Refining a minibinder against a Campylobacter ureolyticus PIN-like domain

The target is a PIN-like domain-containing protein from Campylobacter ureolyticus, possibly just one domain of it. The site combines a strand and the loop that follows it with parts of neighbouring helices, and it mixes exposed hydrophobic side chains with lysines and glutamates.

Target sequence: MSIYLIDIENVNLELFLKSKNFEKTDKFYLVDNSNLKFSMFVLEFFEDIEYKIYHFNSADKNYADKILFTILGSILNRPEYVNDKIYMVSNDIIFEELEYTENLFKKKVINLKFLNSTSKVLVKTNNNENLKIKNIYEKNKFDIKNLSNSYKNNGDFHNALVKKYGMQIGKNIYKFMKDN

The starting binder has 71 residues: NDDEEDDEIFALLALQASLYKDNPKVFEALEKVLAEAKRRRDQGDAEEAVKFFFASLLEILEEDEEERRRQ

The two are predicted to dock like this:
């Protein structure tokens, strides 16, 4: 079981939630100075995973860190979490402050730096794109299944989809089939 | 391949690794993991390569924390 304290103004939350497989017993504490709107993916992710959001509105650029360390102190003082891995997901954590807190509570806390919300690259699949891919798959289901049967290697099948349907559609069909 | 999405994703992985430039042990380990992720992408599964990268990142950070503890 792991506990994640996340500055969601500083870190791209949706990309983080997609970066690995999380357990249902994992817990999330989100600190928000940005009036974040959750995508449908984020909303569905948190339907059965425990989370809490702490909203604030401050011009002090270090205020998120104050809230993060306050939450951290509350968690570290609870005996039921003594065996849990604790991650502070933020790019702005000052090592000396984290080290002081670790020494005070005799507990290790891993600072996990992660891609920020201003990263230019779009990695997100949206609901409209998923619906388009589903429709393409159903219209071409026979041909796609024949193509799958022609290759024993998933990588070769993936490349064949890309050759037949183009780069973007072929990759998205492959992802759609892997997810179902 | 001329896949713009794969190139953009691996540019993001390079940016992710560069966040650790101030920790040479972690950064050097991440450069090796990035090279391996690129090899896995070239074998035809870019999404698996991305998940491998982030799983490796967490392992590297846990080992770094344990080393600090031993010292």
């Amino acid at each position: 079981m792991s506990i994640y304290l996340i500055d969601i103004e500083n870190v791209n939350l949706e990309l983080f939630l997609k970066s690995k497989n999380f357990e249902k017993t994992d817990k999330f504490y989100l600190v928000d100075n940005s009036n974040l709107k959750f995508s449908m993916f984020v909303l569905e992710f948190f339907e059965d995973i425990e989370y809490k959001i702490y909203h604030f509105n401050s011009a002090d650029k270090n205020y998120a860190d104050k809230i993060l360390f306050t939450i951290l102190g509350s968690i570290l003082n609870r005996p039921e979490y003594v065996n849990d891995k604790i991650y502070m997901v933020s790019n702005d954590i000052i090592f000396e402050e984290l080290e002081y807190t670790e020494n005070l509570f005799k507990k290790k806390v891993i600072n996990l730096k992660f891609l920020n919300s201003t990263s230019k690259v779009l990695v997100k699949t949206n609901n409209n794109e998923n619906l388009k891919i589903k429709n393409i798959y159903e219209k071409n289901k026979f041909d796609i299944k024949n193509l799958s049967n022609s290759y024993k290697n998933n990588g070769d099948f993936h490349n064949a989809l890309v050759k037949k349907y183009g780069m973007q559609i072929g990759k998205n069909i492959y992802k759609f089939m892997k997810d179902n | 391949n001329d896949d713009e999405e794969d190139d953009e994703i691996f540019a993001l992985l390079a940016l992710q690794a560069s966040l650790y430039k101030d920790n040479p042990k972690v950064f050097e380990a991440l450069e090796k993991v990035l090279a391996e992720a690129k090899r896995r992408r070239d074998q035809g599964d870019a999404e698996e390569a991305v998940k491998f990268f982030f799983a490796s990142l967490l392992e590297i950070l846990e080992e770094d924390e344990e080393e600090r503890r031993r010292q």

The binder's first helix lies against target Lys113, Phe114 and Leu115, while its third runs from target Ser19 across Leu112 and Ile110 to Lys108. All structures and changes in binding described here are computed, with no measurement to confirm them. Each step substitutes binder residues in the parent sequence, the best design up to that point.

We begin with Gln16Met and Arg68Ile. Gln16 hydrogen-bonds to the backbone of target Lys113 and Leu115 and packs against Phe114 and Leu115, while Arg68 grazes target Phe95. If both are applied, predicted binding goes down, so the parent stays. The variant has no reliable placement on the target. Methionine cannot reproduce the amide's hydrogen bonds, but either substitution could be responsible.

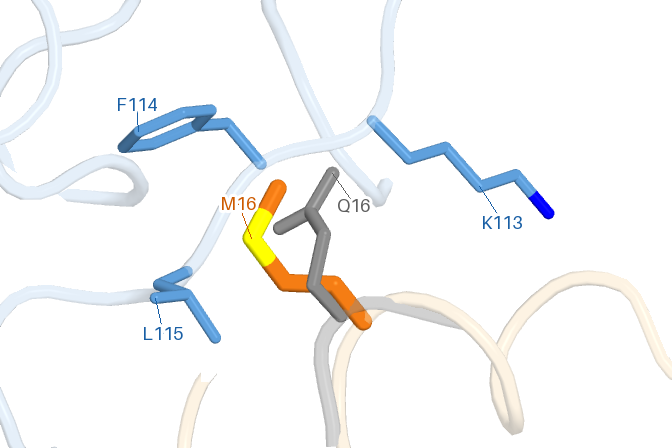
Gln16Met overlaid on the parent's pose beside target Lys113, Phe114 and Leu115, with the old side chain gray, the new one orange and target residues blue. In every panel, a dashed line is a polar contact in that particular model; the text counts only contacts that most of the models share.

Next come Leu58Ile and Arg69His. Leu58 rests on target Lys20 and Leu112, and Arg69 on target Lys108. It would seem that the pair raises predicted affinity, and both are carried forward. The binder shifts: Ile58 packs on target Tyr87 and Leu112, His69 hydrogen-bonds to target Glu102 while still touching Lys108, and binder Leu57 leaves Leu112. A better hydrophobic fit could explain the gain, as could less positive charge beside a lysine.

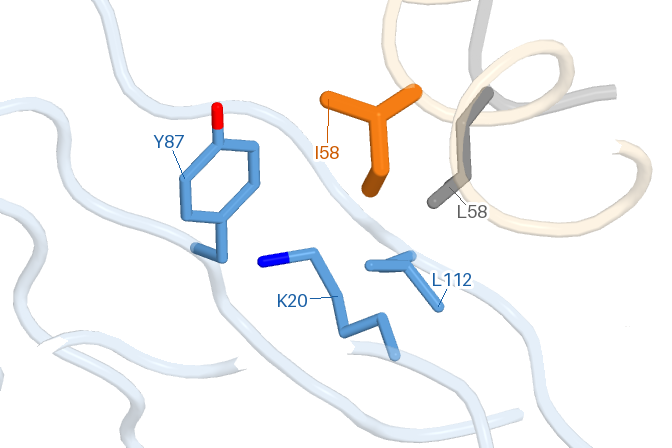
Leu58Ile with target Lys20, Tyr87 and Leu112.

Glu8Asp and Leu12Phe change the first helix, where Glu8 has no steady partner and Leu12 lies on target Leu115. This binder is predicted to be weaker than the parent and is set aside. Asp8 reaches target Lys120 and Phe12 meets target Phe114 and Val121. Other contacts appear too, but binder Gln16 loses its hydrogen bond to the Lys113 backbone. Perhaps the bulky ring displaces the helix, though its effect is not isolated.

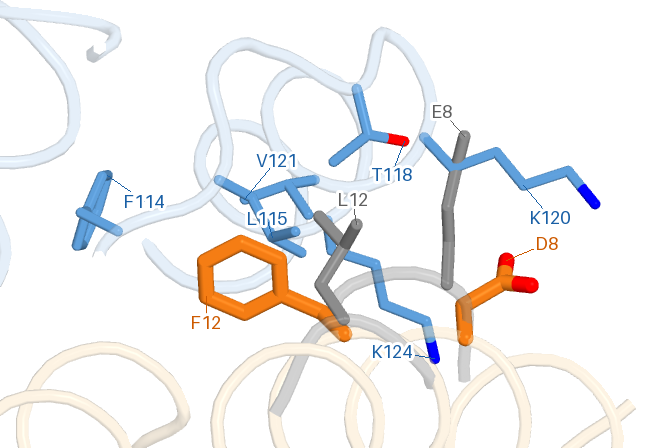
Leu12Phe and Glu8Asp, with the old binder overlaid on the new pose, near target Phe114, Leu115, Lys120 and Val121.

Leu15Ala shortens another side chain that packs against target Leu115. The computed outcome is a binder likely on par with the parent, which we keep. Ala15 only brushes Leu115, suggesting that this contact is peripheral.

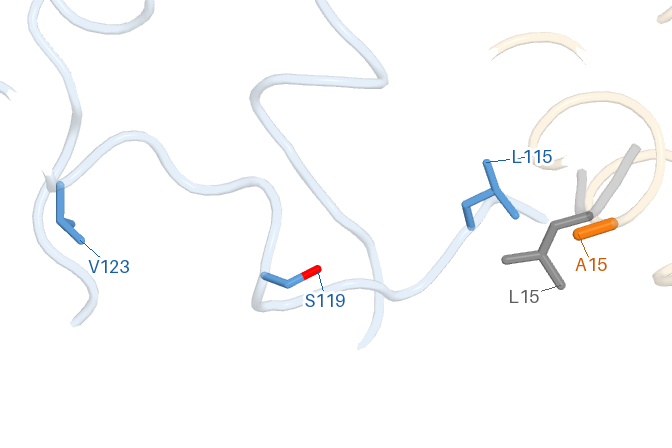
Leu15Ala beside target Leu115, Ser119 and Val123.

Gln16Tyr and Tyr20Glu replace two residues that hydrogen-bond to the backbone of target Lys113, with Tyr20 also packing against that lysine. The prediction flags this pair as probably far looser, and it is dropped. No dependable pose emerges. Tyrosine may be too large at 16, or glutamate, which cannot donate a hydrogen bond, may be a poor replacement at 20.

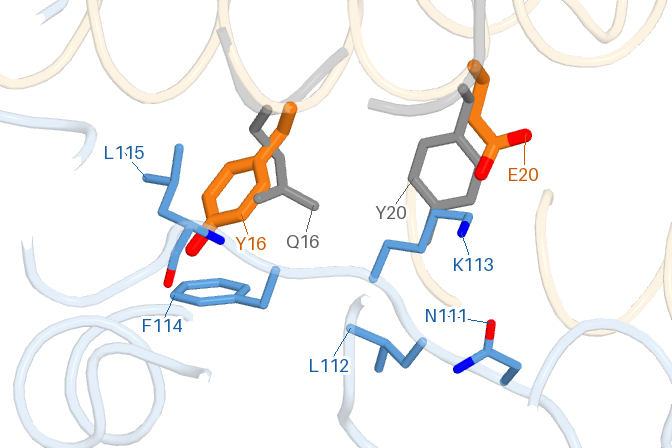
Gln16Tyr and Tyr20Glu overlaid on the parent's pose along target Asn111 to Leu115.

Gln16Leu is paired with Phe54Val. Gln16 still engages the target's loop, and Phe54 sits against target Ser19 and Phe114. The predicted binding outlook is positive, and both join the parent sequence. Leu16 gives up the hydrogen bonds but packs on Phe114 and Leu115, while Val54 touches target Ser19 and Lys20. As the pose shifts, binder Leu57 regains target Leu112 and Ile58 reaches Lys20. I suspect that these branched side chains let the helices seat more snugly, though I cannot divide the credit.

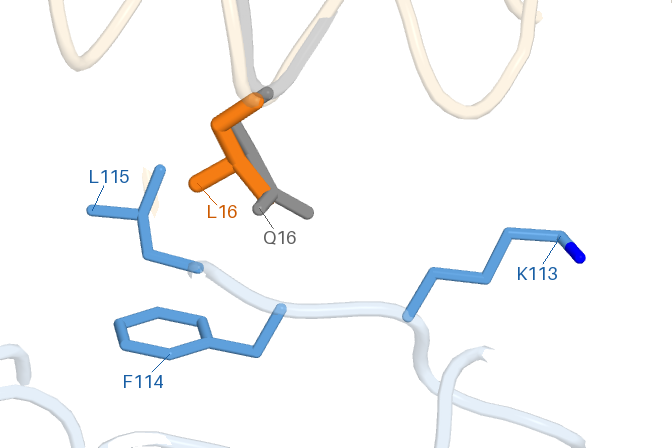
Gln16Leu, with the old binder overlaid on the new pose, against target Lys113, Phe114 and Leu115.

Glu47Arg reverses the charge of a third-helix residue with no steady target contact. If it is applied, predicted binding falls sharply, so Glu47 stays. The binder no longer docks convincingly, and the contacts do not explain why. Longer-range repulsion from the lysine-rich target is one possibility, and a disturbed binder fold another.

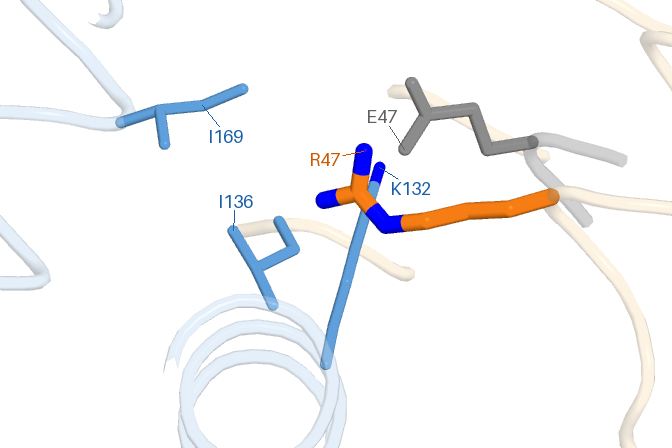
Glu47Arg overlaid on the parent's pose, with target Lys132, Ile136 and Ile169.

Leu19Glu and Val50Ser follow. Leu19 packs on target Lys113 and Phe114, and Val50 on target Ser19. Together they would seem to leave predicted affinity much lower, and neither is kept. With no credible pose to inspect, I can only infer that these positions prefer nonpolar side chains; burying a carboxylate against Phe114 would be costly.

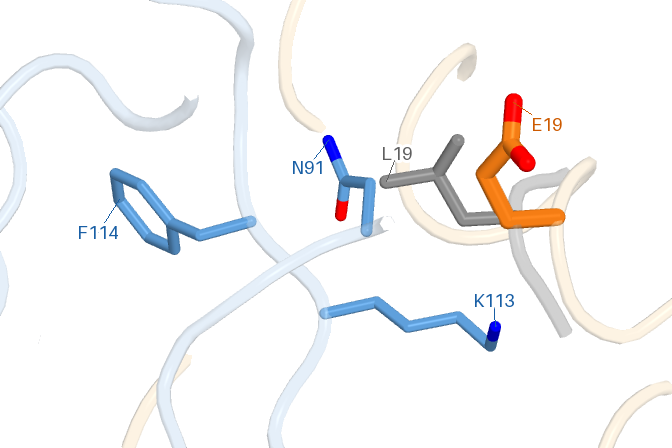
Leu19Glu overlaid on the parent's pose near target Asn91, Lys113 and Phe114.

Leu61Met and Glu62Met alter neighbours that both touch target Ile110. Glu62 also forms a salt bridge with target Lys85 and a hydrogen bond with Tyr87. The resulting binder is predicted to be far weaker, and the parent stands. Its placement is uncertain. Methionine cannot replace those polar interactions, a plausible cause, although the change at 61 may contribute.

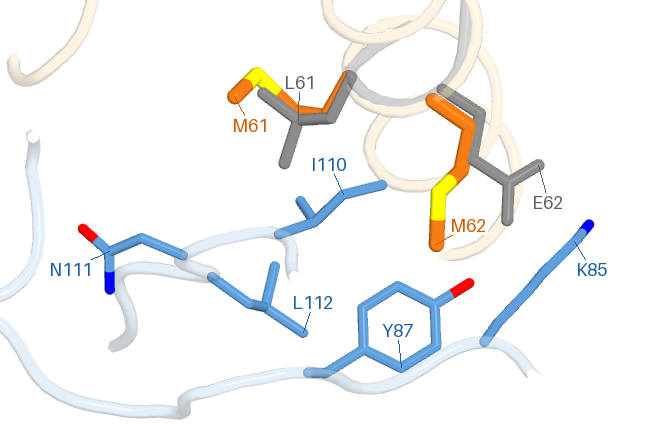
Leu61Met and Glu62Met overlaid on the parent's pose with target Lys85, Tyr87, Ile110 and Leu112.

Then come Leu57Tyr and Glu65Leu. Leu57 contacts target Leu112, while Glu65 touches target Lys108 and lies near the like charge of Glu102. The computed result is a binder likely much looser than the parent, so both are discarded. No convincing complex forms. Any relief of repulsion is apparently outweighed, perhaps because tyrosine crowds Leu112 or leucine suits the charged surroundings poorly.

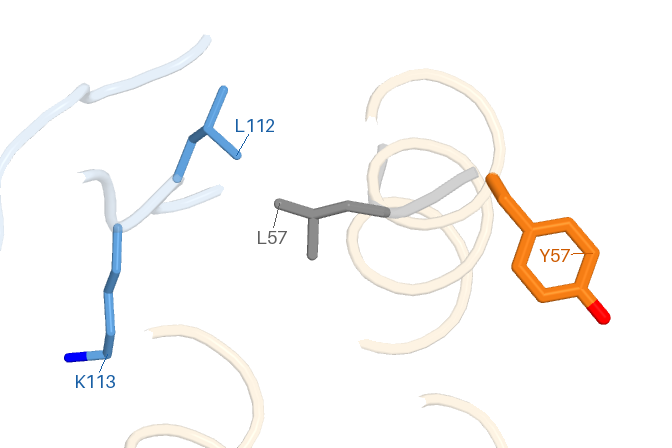
Leu57Tyr overlaid on the parent's pose beside target Leu112 and Lys113.

Leu12Gln puts an amide where leucine now packs on target Leu115 and Val121. The prediction marks it as probably tighter, and it enters the parent sequence. Gln12 keeps the Leu115 contact and adds a hydrogen bond to target Ser119. The pose shifts, bringing binder Glu65 near target Glu99 as well. This substitution acts alone, so the gain is its own, probably because glutamine can pack with its stem while its tip finds a polar partner.

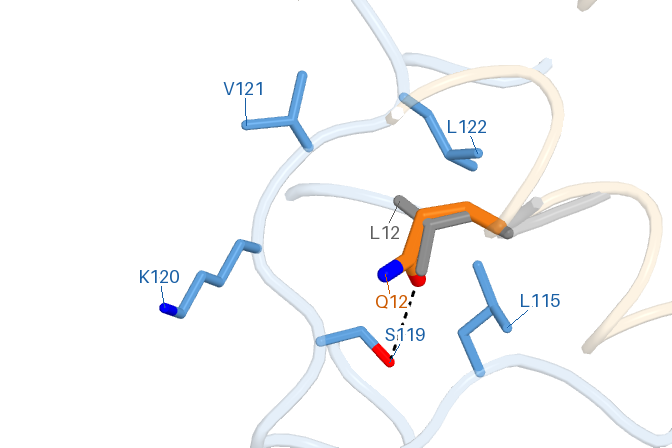
Leu12Gln with target Leu115, Ser119 and Val121.

Glu65Ala and Glu66Asp address residues by a charged patch: Glu65 lies close to target Glu99 and Glu102, and Glu66 just reaches target Lys108. The predicted outlook is neutral, and the parent is unchanged. Ala65 packs on Lys108 and Asp66 forms a salt bridge with it, but binder Glu62 loses contact with target Ile110. These effects may cancel, or all be small.

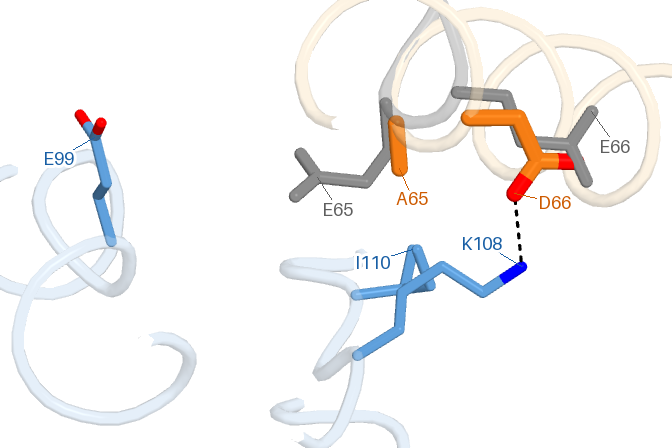
Glu65Ala and Glu66Asp with target Glu99, Lys108 and Ile110.

Glu8Ile comes with the reversion Leu16Gln. Glu8 skims target Val121, and Leu16 packs on target Phe114 and Leu115. If both are made, predicted binding drops steeply, so neither is adopted. Ile8 finds no steady partner. Gln16 recovers its backbone hydrogen bonds, yet neither it nor binder Leu15 now packs on Leu115. Covering that leucine may matter more than those bonds, though Ile8 could share the blame.

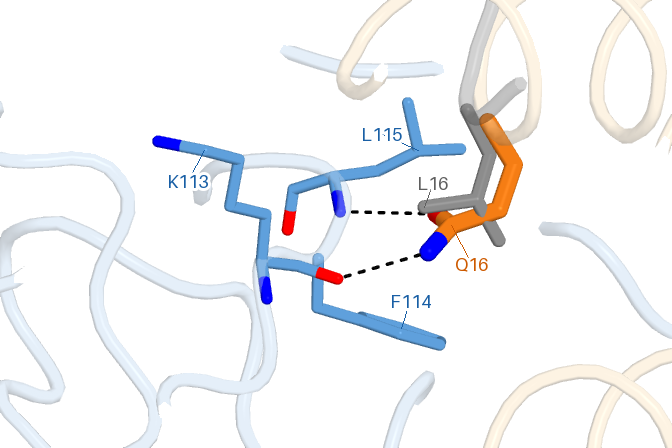
Leu16Gln against target Lys113, Phe114 and Leu115.

Leu19Gln and Glu47Trp change a residue lying on target Lys113 and Phe114 and one without a steady partner. Predicted affinity would seem to be far lower, and we keep the parent. There is no trustworthy pose. A polar residue at 19 again accompanies a large loss, but so does replacing Glu47, and either might suffice.

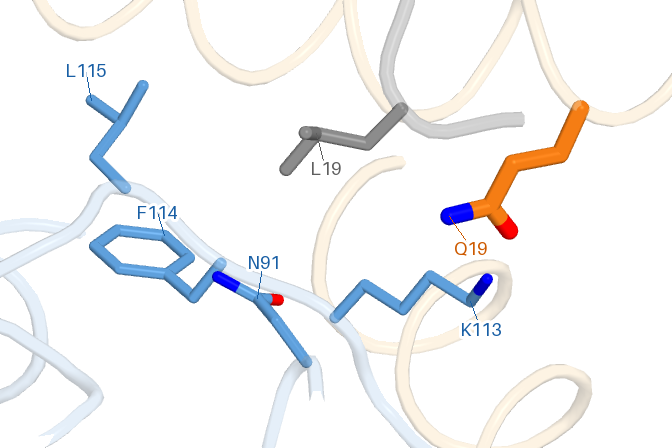
Leu19Gln overlaid on the parent's pose near target Asn91, Lys113, Phe114 and Leu115.

Glu66Asp is now tried alone, shortening the side chain that grazes target Lys108. This binder is predicted to be comparable to the parent and is not carried forward. The salt bridge to Lys108 reappears, and binder Glu65 takes over the target Ile110 contact from Glu62. Water probably screens such a peripheral bridge. The similar result with and without Glu65Ala also suggests that the repulsion at 65 costs little.

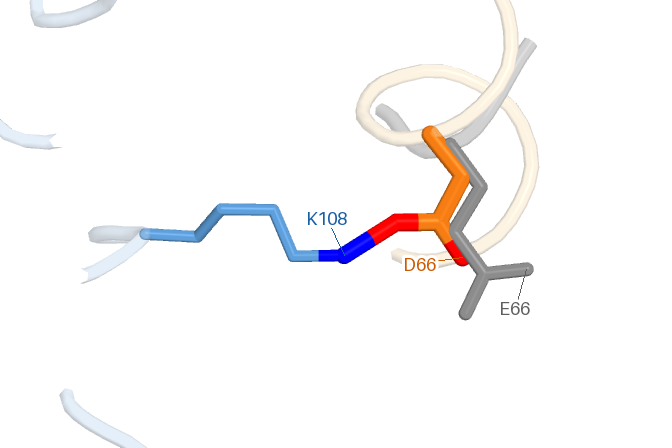
Glu66Asp beside target Lys108.

Glu47Gln and Leu57Gln place amides at a position with no steady contact and one resting on target Leu112. The computed outcome is likely much looser binding, and both are left out. The complex has no well-defined pose. Glutamine may cover Leu112 poorly, but the lost charge at 47 confounds that reading.

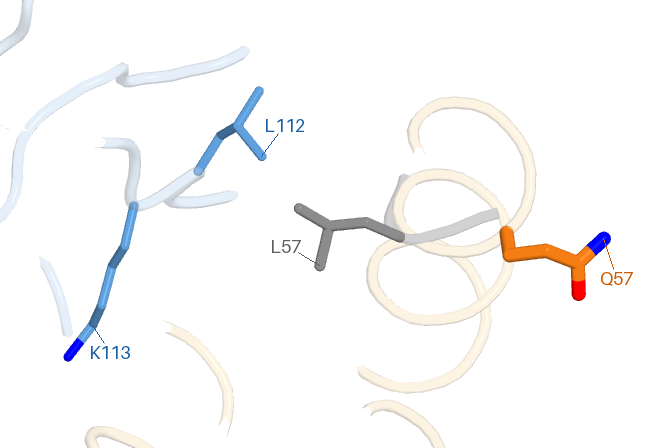
Leu57Gln overlaid on the parent's pose beside target Leu112 and Lys113.

The best design carries Leu12Gln, Gln16Leu, Phe54Val, Leu58Ile and Arg69His. It is predicted to bind far better than the starting binder, with a confidently modelled interface.

Final sequence: NDDEEDDEIFAQLALLASLYKDNPKVFEALEKVLAEAKRRRDQGDAEEAVKFFVASLIEILEEDEEERHRQ

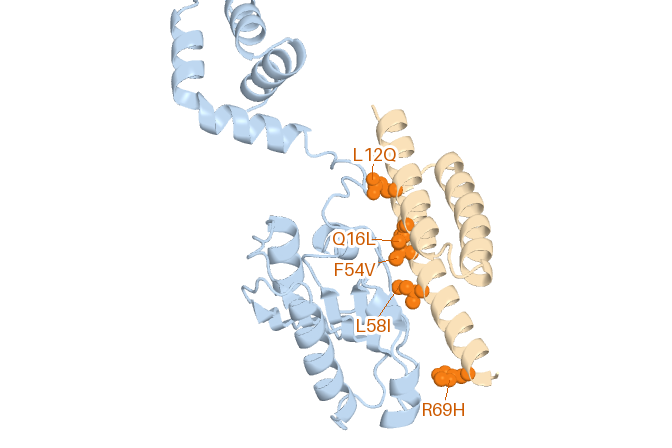
The final complex, with the target pale blue, the binder pale orange and side chains that differ from the start as orange spheres.

For this target, the predictions favor medium-sized aliphatic side chains at the centre of the interface. Binder Leu16 and Leu19 cover target Lys113 to Leu115, Val50 and Val54 sit by target Ser19, and Leu57, Ile58 and Leu61 cover target Leu112 and its neighbours. Around them, the models favor polar residues with specific partners: binder Gln12 with target Ser119, Tyr20 with the Lys113 backbone, Lys51 with Asn21, Glu62 with Lys85 and Tyr87, Arg68 with Glu99, and His69 with Glu102. Binder positions 15, 65 and 66 look more tolerant. The predictions argue against new aromatics at 12, 16 or 57, polar residues at 19, 50 or 57, and removing the carboxylate at 62, although all of that evidence comes from paired substitutions. They also favor keeping Glu47, since every variant that replaces it fares far worse despite its lack of a steady contact.